The target is a bacterial carrier domain-containing protein.

Target sequence: MDEFLTEMSEILEEDVTMSDELGRFESWDSLASLSVMAMADSKFGVRIGPQELNPAMTLDQLYTLIRSKKAS

Starting nanobody sequence: EVQLVESGGGLVQAGGSLRLSCAASGFTSSIDIMDWYRQAPGKQRVVVASISRLLSAVYSNSVKGRFTISRDNAKNTVYLQMNSLKPEDTAVYYCAADLDTDSFADLVLYWGQGTQVTVSS

Here is the predicted structure of the unmutated complex.
């Protein structure tokens, strides 16, 4: 969990919490979404498609998605 | 002793519903994520739905809109409400508990024994 929050804070350029929605960040744009997909692949070996990301997701939902893919 | 015990499986006609339960006991640390997996005959085990301690839920595309995962943290119990069942949903359904770790890449996962779900056409 802590490693995930650190990576997301770097991408979003501010402190983050698991309850934050992606769309609440001014930094959330198409480049940020590509950065999330790249981070998931390079750091955790998990492939996230662009249709799996949306502004209504919380960081907790994204974390849960990545963990569920890692487990399979 | 750590245990995950699934229940609620059975035989149902297509279009029907089932509710699965999985009770977790014996854990000394928090269960971060609870999951439902399924394994169809001759296939690999795949994730169906996952739910965090904060109740965020994630679903595979094949079950979105038909299945609902829920969790009772006080009881350490996860549920799967399965509606509009199809023959393709026939599988052994496994409960899993994913423990929180310091490293996101590390995985500590515990499994239940599985419960059979059979959907007749």
């Amino acid at each position: 969990m802590d490693e995930f929050l650190t990576e997301m804070s770097e991408i979003l350029e501010e402190d983050v919490t698991m309850s934050d929605e992606l769309g609440r960040f001014e930094s959330w744009d198409s480049l940020a979404s590509l950065s999330v997909m790249a981070m998931a692949d390079s750091k955790f070996g998990v492939r996230i498609g662009p249709q799996e990301l949306n502004p209504a997701m919380t960081l907790d939902q994204l974390y849960t998605l990545i963990r569920s893919k890692k487990a399979s | 002793e750590v245990q995950l015990v699934e229940s609620g499986g059975g035989l149902v006609q297509a279009g029907g519903s089932l509710r699965l339960s999985c009770a977790a006991s014996g854990f000394t640390s928090s269960i971060d994520i609870m999951d439902w997996y399924r394994q169809a005959p001759g296939k690999q085990r795949v994730v169906v739905a996952s739910i965090s301690r904060l109740l965020s839920a994630v679903y595979s595309n094949s079950v979105k809109g038909r299945f609902t995962i829920s969790r009772d943290n006080a009881k350490n119990t996860v549920y799967l409400q399965m509606n509009s069942l199809k023959p393709e949903d026939t599988a052994v359904y496994y409960c899993a508990a994913d423990l929180d770790t310091d490293s996101f890449a590390d995985l500590v996962l515990y499994w239940g024994q599985g419960t059979q779900v059979t959907v007749s056409s």

All structures and binding outcomes here come from computation rather than measurement.

## Variant 1

Q: With the edits Ser103Arg and Leu109Ile in its CDR3 loop, is the nanobody predicted to bind better, worse or the same as its parent, the starting design?

A: About the same. Serine and arginine alike only graze target Glu3, and Ile109 gives up the packing of Leu109 against target Ala71, which suggests that contact is dispensable here. The parent, always the best design so far, stays unchanged.

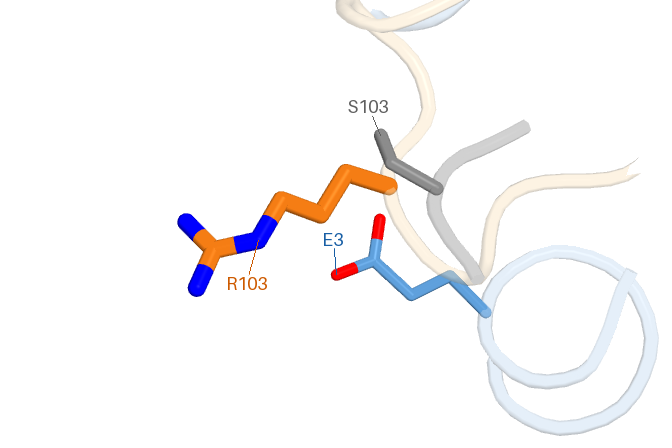
Ser103Arg near target Glu3, with the old side chain gray, the new one orange and the target blue. Dashes in these pictures mark polar contacts in a single prediction; the text goes by what most predictions agree on, which may be fewer bonds.

## Variant 2

Q: Gain, loss or no change from Ser56Arg and Ala57Asp in CDR2?

A: A predicted loss. Ser56 hydrogen-bonds to target Asp60 and lies against Gln61, which the binder's Ala57 only brushes. The variant cannot be placed reliably on the target. Arginine may be too long to replace a short hydroxyl contact, though the new aspartate could also be responsible.

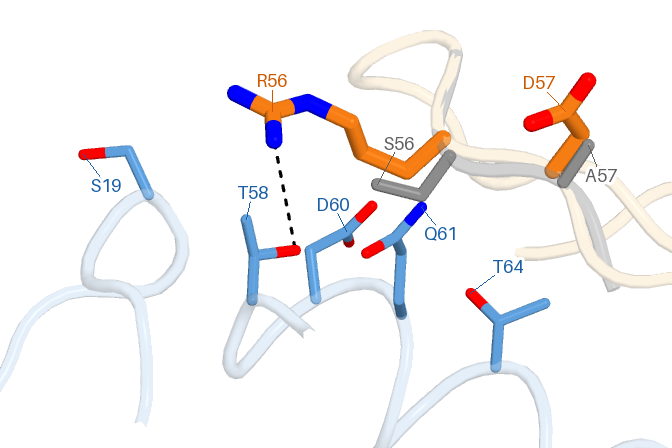
Ser56Arg and Ala57Asp with target Asp60, Gln61 and Thr64.

## Variant 3

Q: What is the expected binding outcome of Ser50Gly and Ser52Ile in CDR2?

A: Likely impaired relative to the parent. Ser52 gives target Asp60 another hydrogen bond, while Ser50 lightly touches target Thr64 and Ser68. No dependable structure emerges, but isoleucine's side chain cannot make that bond, and glycine may loosen the start of the loop.

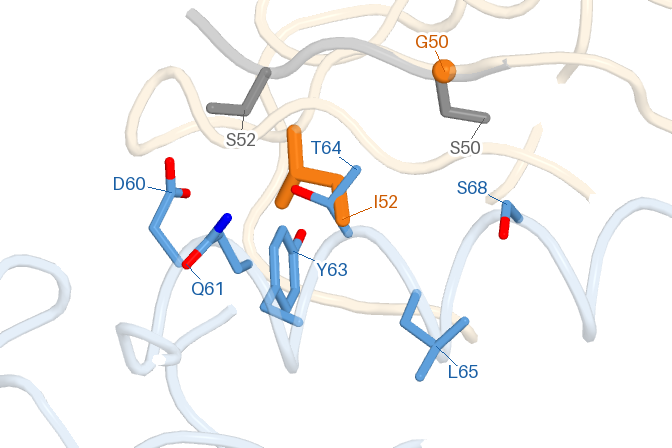
Ser52Ile and Ser50Gly laid onto the parent's pose, near target Asp60, Thr64 and Ser68.

## Variant 4

Q: Consider Asp98Trp and Asp106Gln in CDR3. Do they raise, lower or preserve binding?

A: They are predicted to lower it. Asp98 forms a salt bridge with target Arg67, and the binder's Asp106 sits at the edge of the same arginine. The variant's placement is uncertain, but removing both negative charges near this positive side chain is a plausible cost.

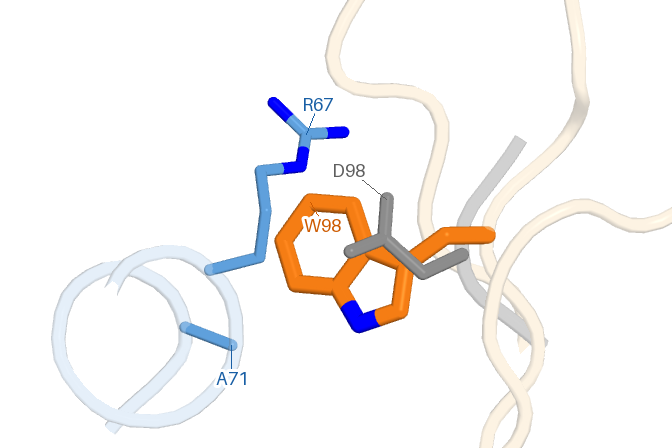
Asp98Trp overlaid on the parent's pose, with target Arg67 and Ala71.

## Variant 5

Q: Is Leu54Ser in CDR2, with Asp106Tyr in CDR3, neutral as far as binding goes?

A: No, it is modelled as detrimental. Leu54 rests on target Met18 and Asp60, and serine offers much less nonpolar surface. Tyrosine also removes a charge near target Arg67. Without a trustworthy structure, either explanation remains tentative.

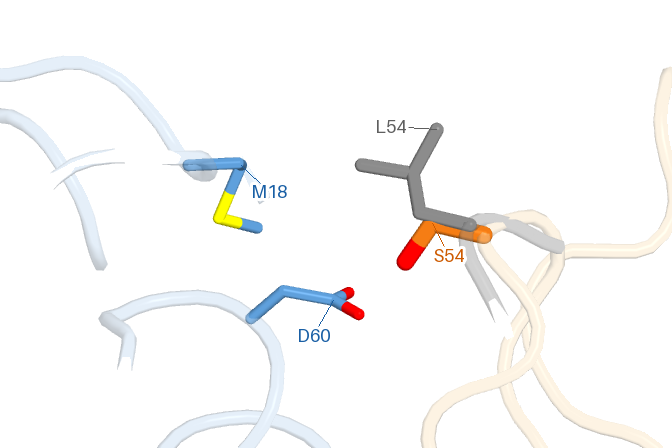
Leu54Ser beside target Met18 and Asp60.

## Variant 6

Q: Is the variant with Val58Gln in CDR2 and Ser103Tyr in CDR3 better, worse or the same as the parent?

A: Worse, by prediction, so the starting design is still the parent. Val58 packs against target Thr64 and Leu65, whereas Ser103 hardly reaches the target. The new contacts are unresolved, but a long polar glutamine may suit that helix surface less than compact valine.

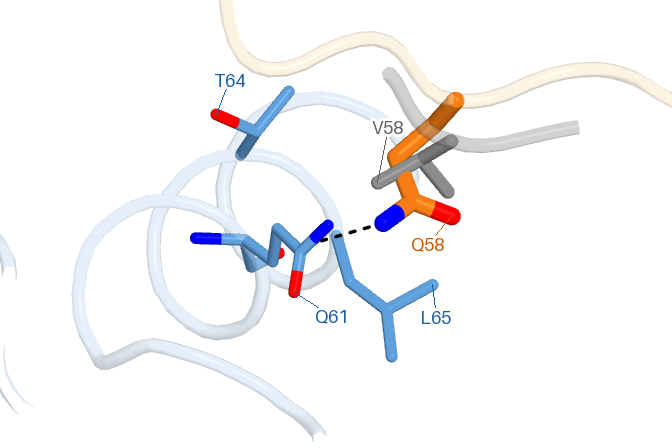
Val58Gln with target Gln61, Thr64 and Leu65.

## Variant 7

Q: Gain, loss or no change from Asp32Glu in CDR1 and Phe104Leu in CDR3?

A: A computed gain, and this variant becomes the parent. Position 32 trades its hydrogen bond to target Tyr63 for packing on Met1, despite nearing the like charge of target Asp60. Leu104 keeps phenylalanine's contacts with target Glu3 and Phe44 and adds Phe4 and Lys43.

Elsewhere in CDR3, Asp100 now hydrogen-bonds to target Tyr63, and Thr101 pairs backbones with target Met1. These gains may outweigh the loss of Leu99's backbone bond to target Arg67 and the approach of Asp102 to the similarly charged target Asp2. Neither edit can be credited alone.

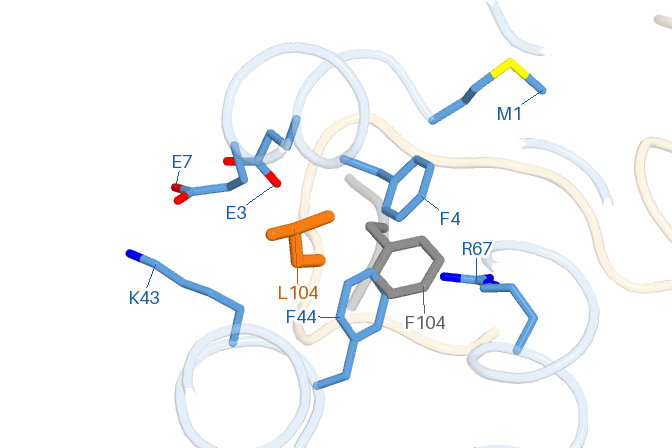
Phe104Leu among target Glu3, Phe4, Lys43 and Phe44.

## Variant 8

Q: How is binding expected to fare with Val58Leu in CDR2 and Leu104Thr in CDR3?

A: It is likely impaired relative to the parent. Leu58 keeps valine's contacts and adds target Gln61. Thr104 loses target Phe4 but gains hydrogen bonds involving Glu3, Lys43 and Lys70. The contacts do not readily explain the decline.

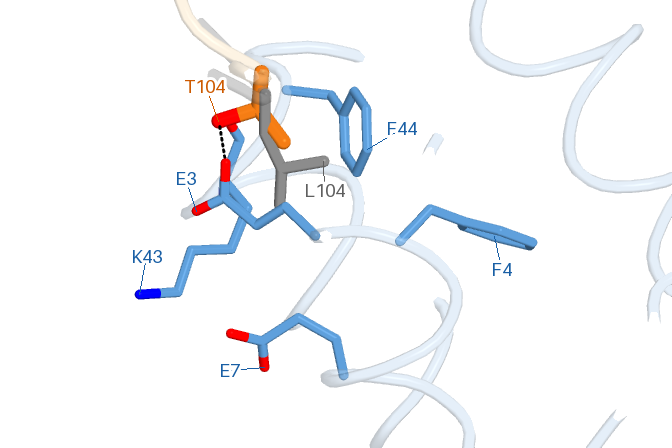
Leu104Thr with target Glu3, Phe4, Lys43 and Phe44.

## Variant 9

Q: Consider Leu54Asn in CDR2 and Leu104Ile in CDR3. Do they raise, lower or preserve binding?

A: They lower predicted binding. Asn54 scarcely meets target Asp60, where leucine packs. Ile104 keeps target Phe44 and reaches Arg67 but leaves Glu3, Phe4 and Lys43, and the binder's Thr101 loses its backbone bond to target Met1. A looser fit in either loop could account for the result.

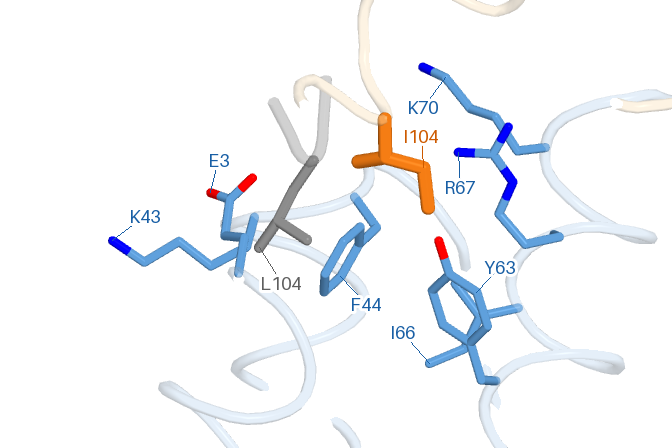
Leu104Ile with target Glu3, Lys43, Phe44 and Arg67.

## Variant 10

Q: Is Ile33Phe in CDR1, with Ser103Arg in CDR3, a neutral change for binding?

A: No, it is predicted to be strongly beneficial, and both edits carry forward. Phe33 meets the same target residues as isoleucine, Tyr63, Thr64 and Arg67, while Arg103 makes only glancing contacts. The nanobody shifts, so that its Asp35 forms a salt bridge with target Arg67 and its Ser56 reaches target Thr64 and the backbone of Gln61. Glu32 moves away from target Asp60, although Val58 loses target Leu65 and Thr101 loses its bond to target Met1.

Because Ser103Arg brings no gain in variant 1, the broad aromatic ring seems the likelier cause, but neither edit is tested alone.

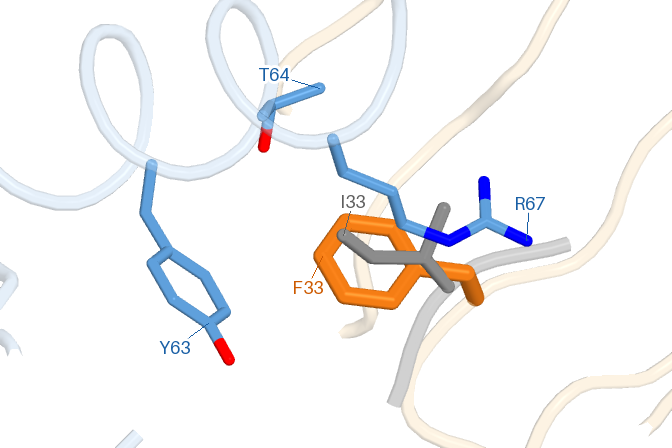
Ile33Phe against target Tyr63, Thr64 and Arg67.

## Variant 11

Q: Is the variant with Phe33Pro in CDR1 and Asp100Glu in CDR3 better, worse or the same for binding?

A: Far worse in the prediction, with no reliable placement. Proline removes the ring that covers target Tyr63, Thr64 and Arg67, and it constrains the backbone. The longer Glu100 may also miss the hydrogen bond that aspartate makes to target Tyr63.

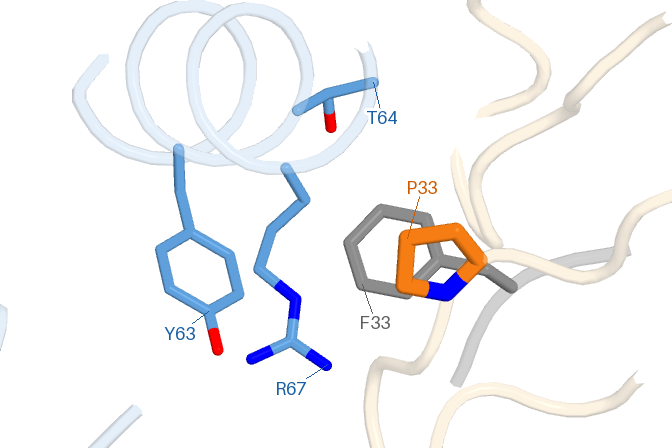
Phe33Pro with target Tyr63, Thr64 and Arg67.

## Variant 12

Q: Gain, loss or no change from Asp35Glu in CDR1 and Leu54Lys in CDR2?

A: A large predicted loss. In the parent, Asp35 pairs with target Arg67 and Leu54 lies against target Asp60. Both replacements look compatible by charge, yet no convincing complex results. Side-chain length and shape may matter as much as charge at one or both sites.

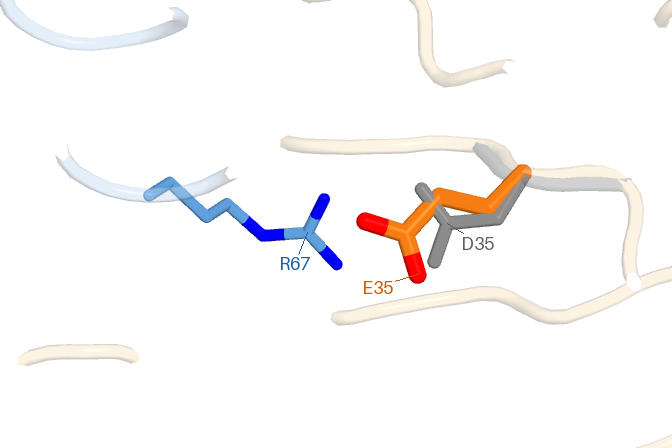
Asp35Glu superimposed on the parent's pose, beside target Arg67.

## Variant 13

Q: What binding outcome is expected from Glu32Asp in CDR1 and Val58Leu in CDR2?

A: Likely much impaired relative to the parent. Asp32 leaves target Met1 and hydrogen-bonds to Tyr63, while the binder's Asp100 loses its hold on that tyrosine. Leu58 exchanges target Ser68 for Leu65, and Leu54 gains target Met18. The two binder aspartates may compete for the tyrosine, consistent with variant 7. However, Val58Leu also accompanies the decline in variant 8.

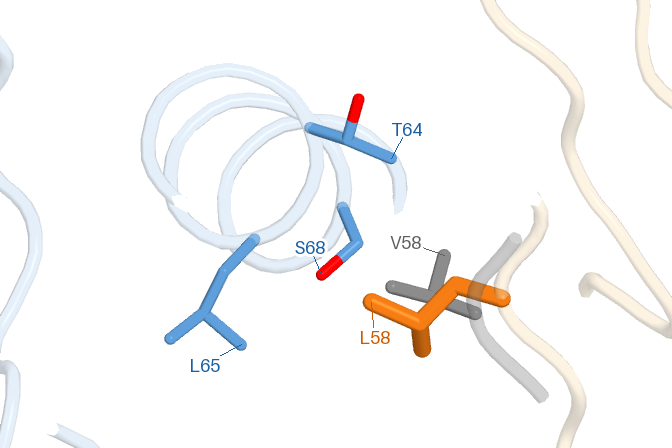
Val58Leu with target Thr64, Leu65 and Ser68.

## Variant 14

Q: Consider Ser56Lys in CDR2 and Leu104Ala in CDR3. Do they raise, lower or preserve binding?

A: They sharply lower computed binding. The parent's Ser56 hydrogen-bonds to target Asp60 and Gln61, and its Leu104 lies against target Phe44, Tyr63, Arg67 and Lys70. How the variant sits is unclear. Lysine may crowd the serine's site, as proposed for arginine, while alanine's share of the loss is unknown.

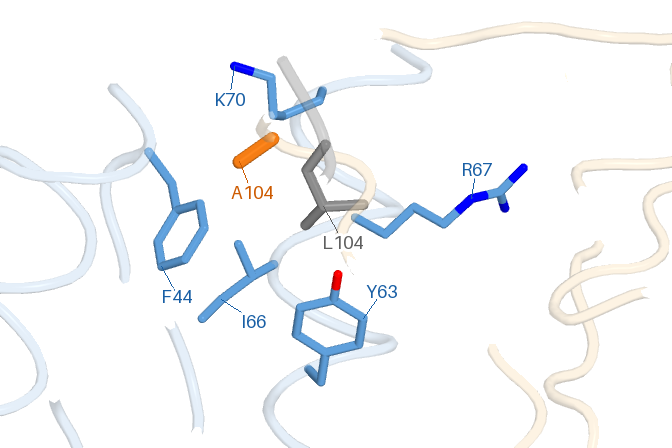
Leu104Ala laid onto the parent's pose, with target Phe44, Tyr63, Arg67 and Lys70.

## Variant 15

Q: Is Asp35Ser in CDR1, with Ala105Asp in CDR3, neutral for binding?

A: No, it is predicted to be highly detrimental. Ser35 loses the salt bridge to target Arg67, and Asp105, like alanine, only skims target Lys70. The binder shifts, and its Ser56 and Val58 lose some of their helix contacts. New contacts, including Asp100 with target Arg67 and Tyr37 with the backbone of target Ser68, apparently fail to compensate.

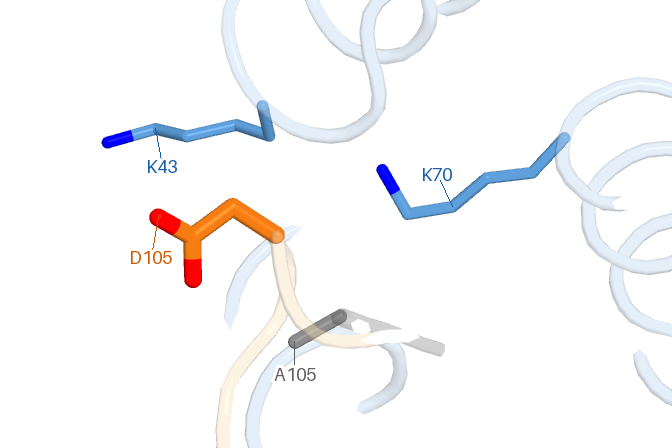
Ala105Asp near target Lys43 and Lys70.

## Variant 16

Q: Is the variant with Ser56Thr in CDR2 and Leu104Ser in CDR3 better, worse or the same as the parent?

A: Better, as modelled, and it becomes the parent. Thr56 keeps the hydrogen bond to target Asp60 and the packing on Gln61 and Thr64, though not the bond to Gln61's backbone. Ser104 gives up leucine's packing and makes only faint contact.

Meanwhile, Leu54 gains target Met18, and Asp102 pairs backbones with target Glu3 despite their like charges. Arg103 and Ala105 now sit closely against the target. Serine may let its neighbors settle in, but its effect cannot be separated from threonine's.

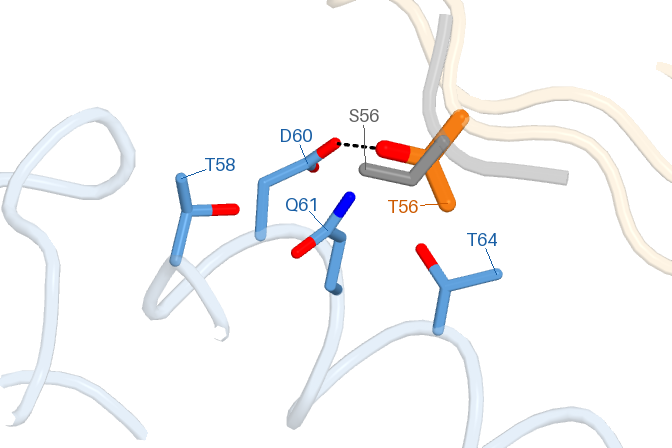
Ser56Thr with target Asp60, Gln61 and Thr64.

## Variant 17

Q: Gain, loss or no change from Phe33Leu and Asp35Ala in CDR1?

A: A large computed loss. Both parent residues engage target Arg67, Phe33 by packing and Asp35 by charge. The variant has no well-defined position on the target, but alanine cannot form the salt bridge, and leucine probably covers less of the helix.

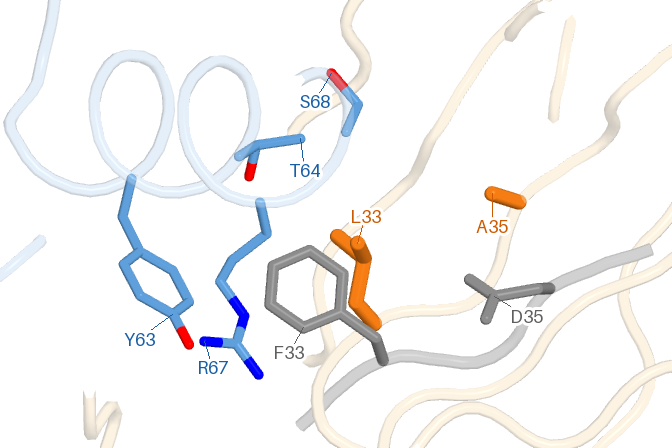
Phe33Leu and Asp35Ala with target Tyr63, Thr64, Arg67 and Ser68.

## Variant 18

Q: What is the expected effect on binding of Arg103Ser and Ala105Glu in CDR3?

A: Binding is likely impaired, so the parent stays. Arg103 forms a salt bridge with target Asp2, pairs backbones with Phe4 and packs against Met18 and Tyr63. Of these, Ser103 keeps only the tyrosine, while adding bonds to target Met1 and Lys70. Glu105 retains a backbone bond to target Lys70 but loses alanine's fit against Phe44, Tyr63 and Arg67. The binder's Asp102 also releases target Glu3, suggesting a less well seated loop.

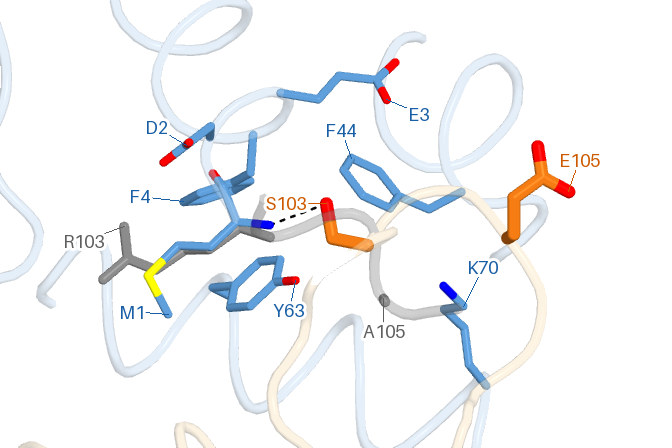
Arg103Ser and Ala105Glu with target Asp2, Phe4, Phe44, Tyr63 and Lys70.

## What the predictions favor

Variant 16 ranks best overall, with predicted binding far better than the start. It carries Asp32Glu, Ile33Phe, Ser56Thr, Ser103Arg and Phe104Ser.

Final sequence: EVQLVESGGGLVQAGGSLRLSCAASGFTSSIEFMDWYRQAPGKQRVVVASISRLLTAVYSNSVKGRFTISRDNAKNTVYLQMNSLKPEDTAVYYCAADLDTDRSADLVLYWGQGTQVTVSS

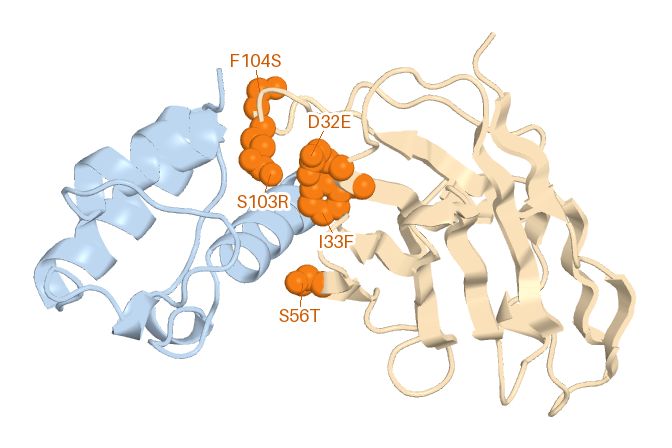
The final complex, with the target pale blue, the binder pale orange and side chains that differ from the start as orange spheres.

The confidently modelled interface centers on the target helix from Asp60 to Ala71. Because the edits come in pairs, each position's preference is an inference. The predictions favor an aromatic ring at binder position 33 over target Tyr63, Thr64 and Arg67. They also favor aspartates at 35 and 98 for target Arg67, and Asp100 for target Tyr63, with glutamate at 32.

In CDR2, they favor small hydroxyl side chains at 52 and 56 for target Asp60, leucine at 54 by target Met18, and valine at 58 on target Thr64. In CDR3, Arg103 reaches target Asp2 and small Ala105 fits against target Phe44, while the preference at 104 seems to depend on the surrounding design.

The predictions disfavor long basic residues at binder position 56, polar replacements at 54, larger side chains at 58, and giving up either Phe33 or the aspartates that hold target Arg67.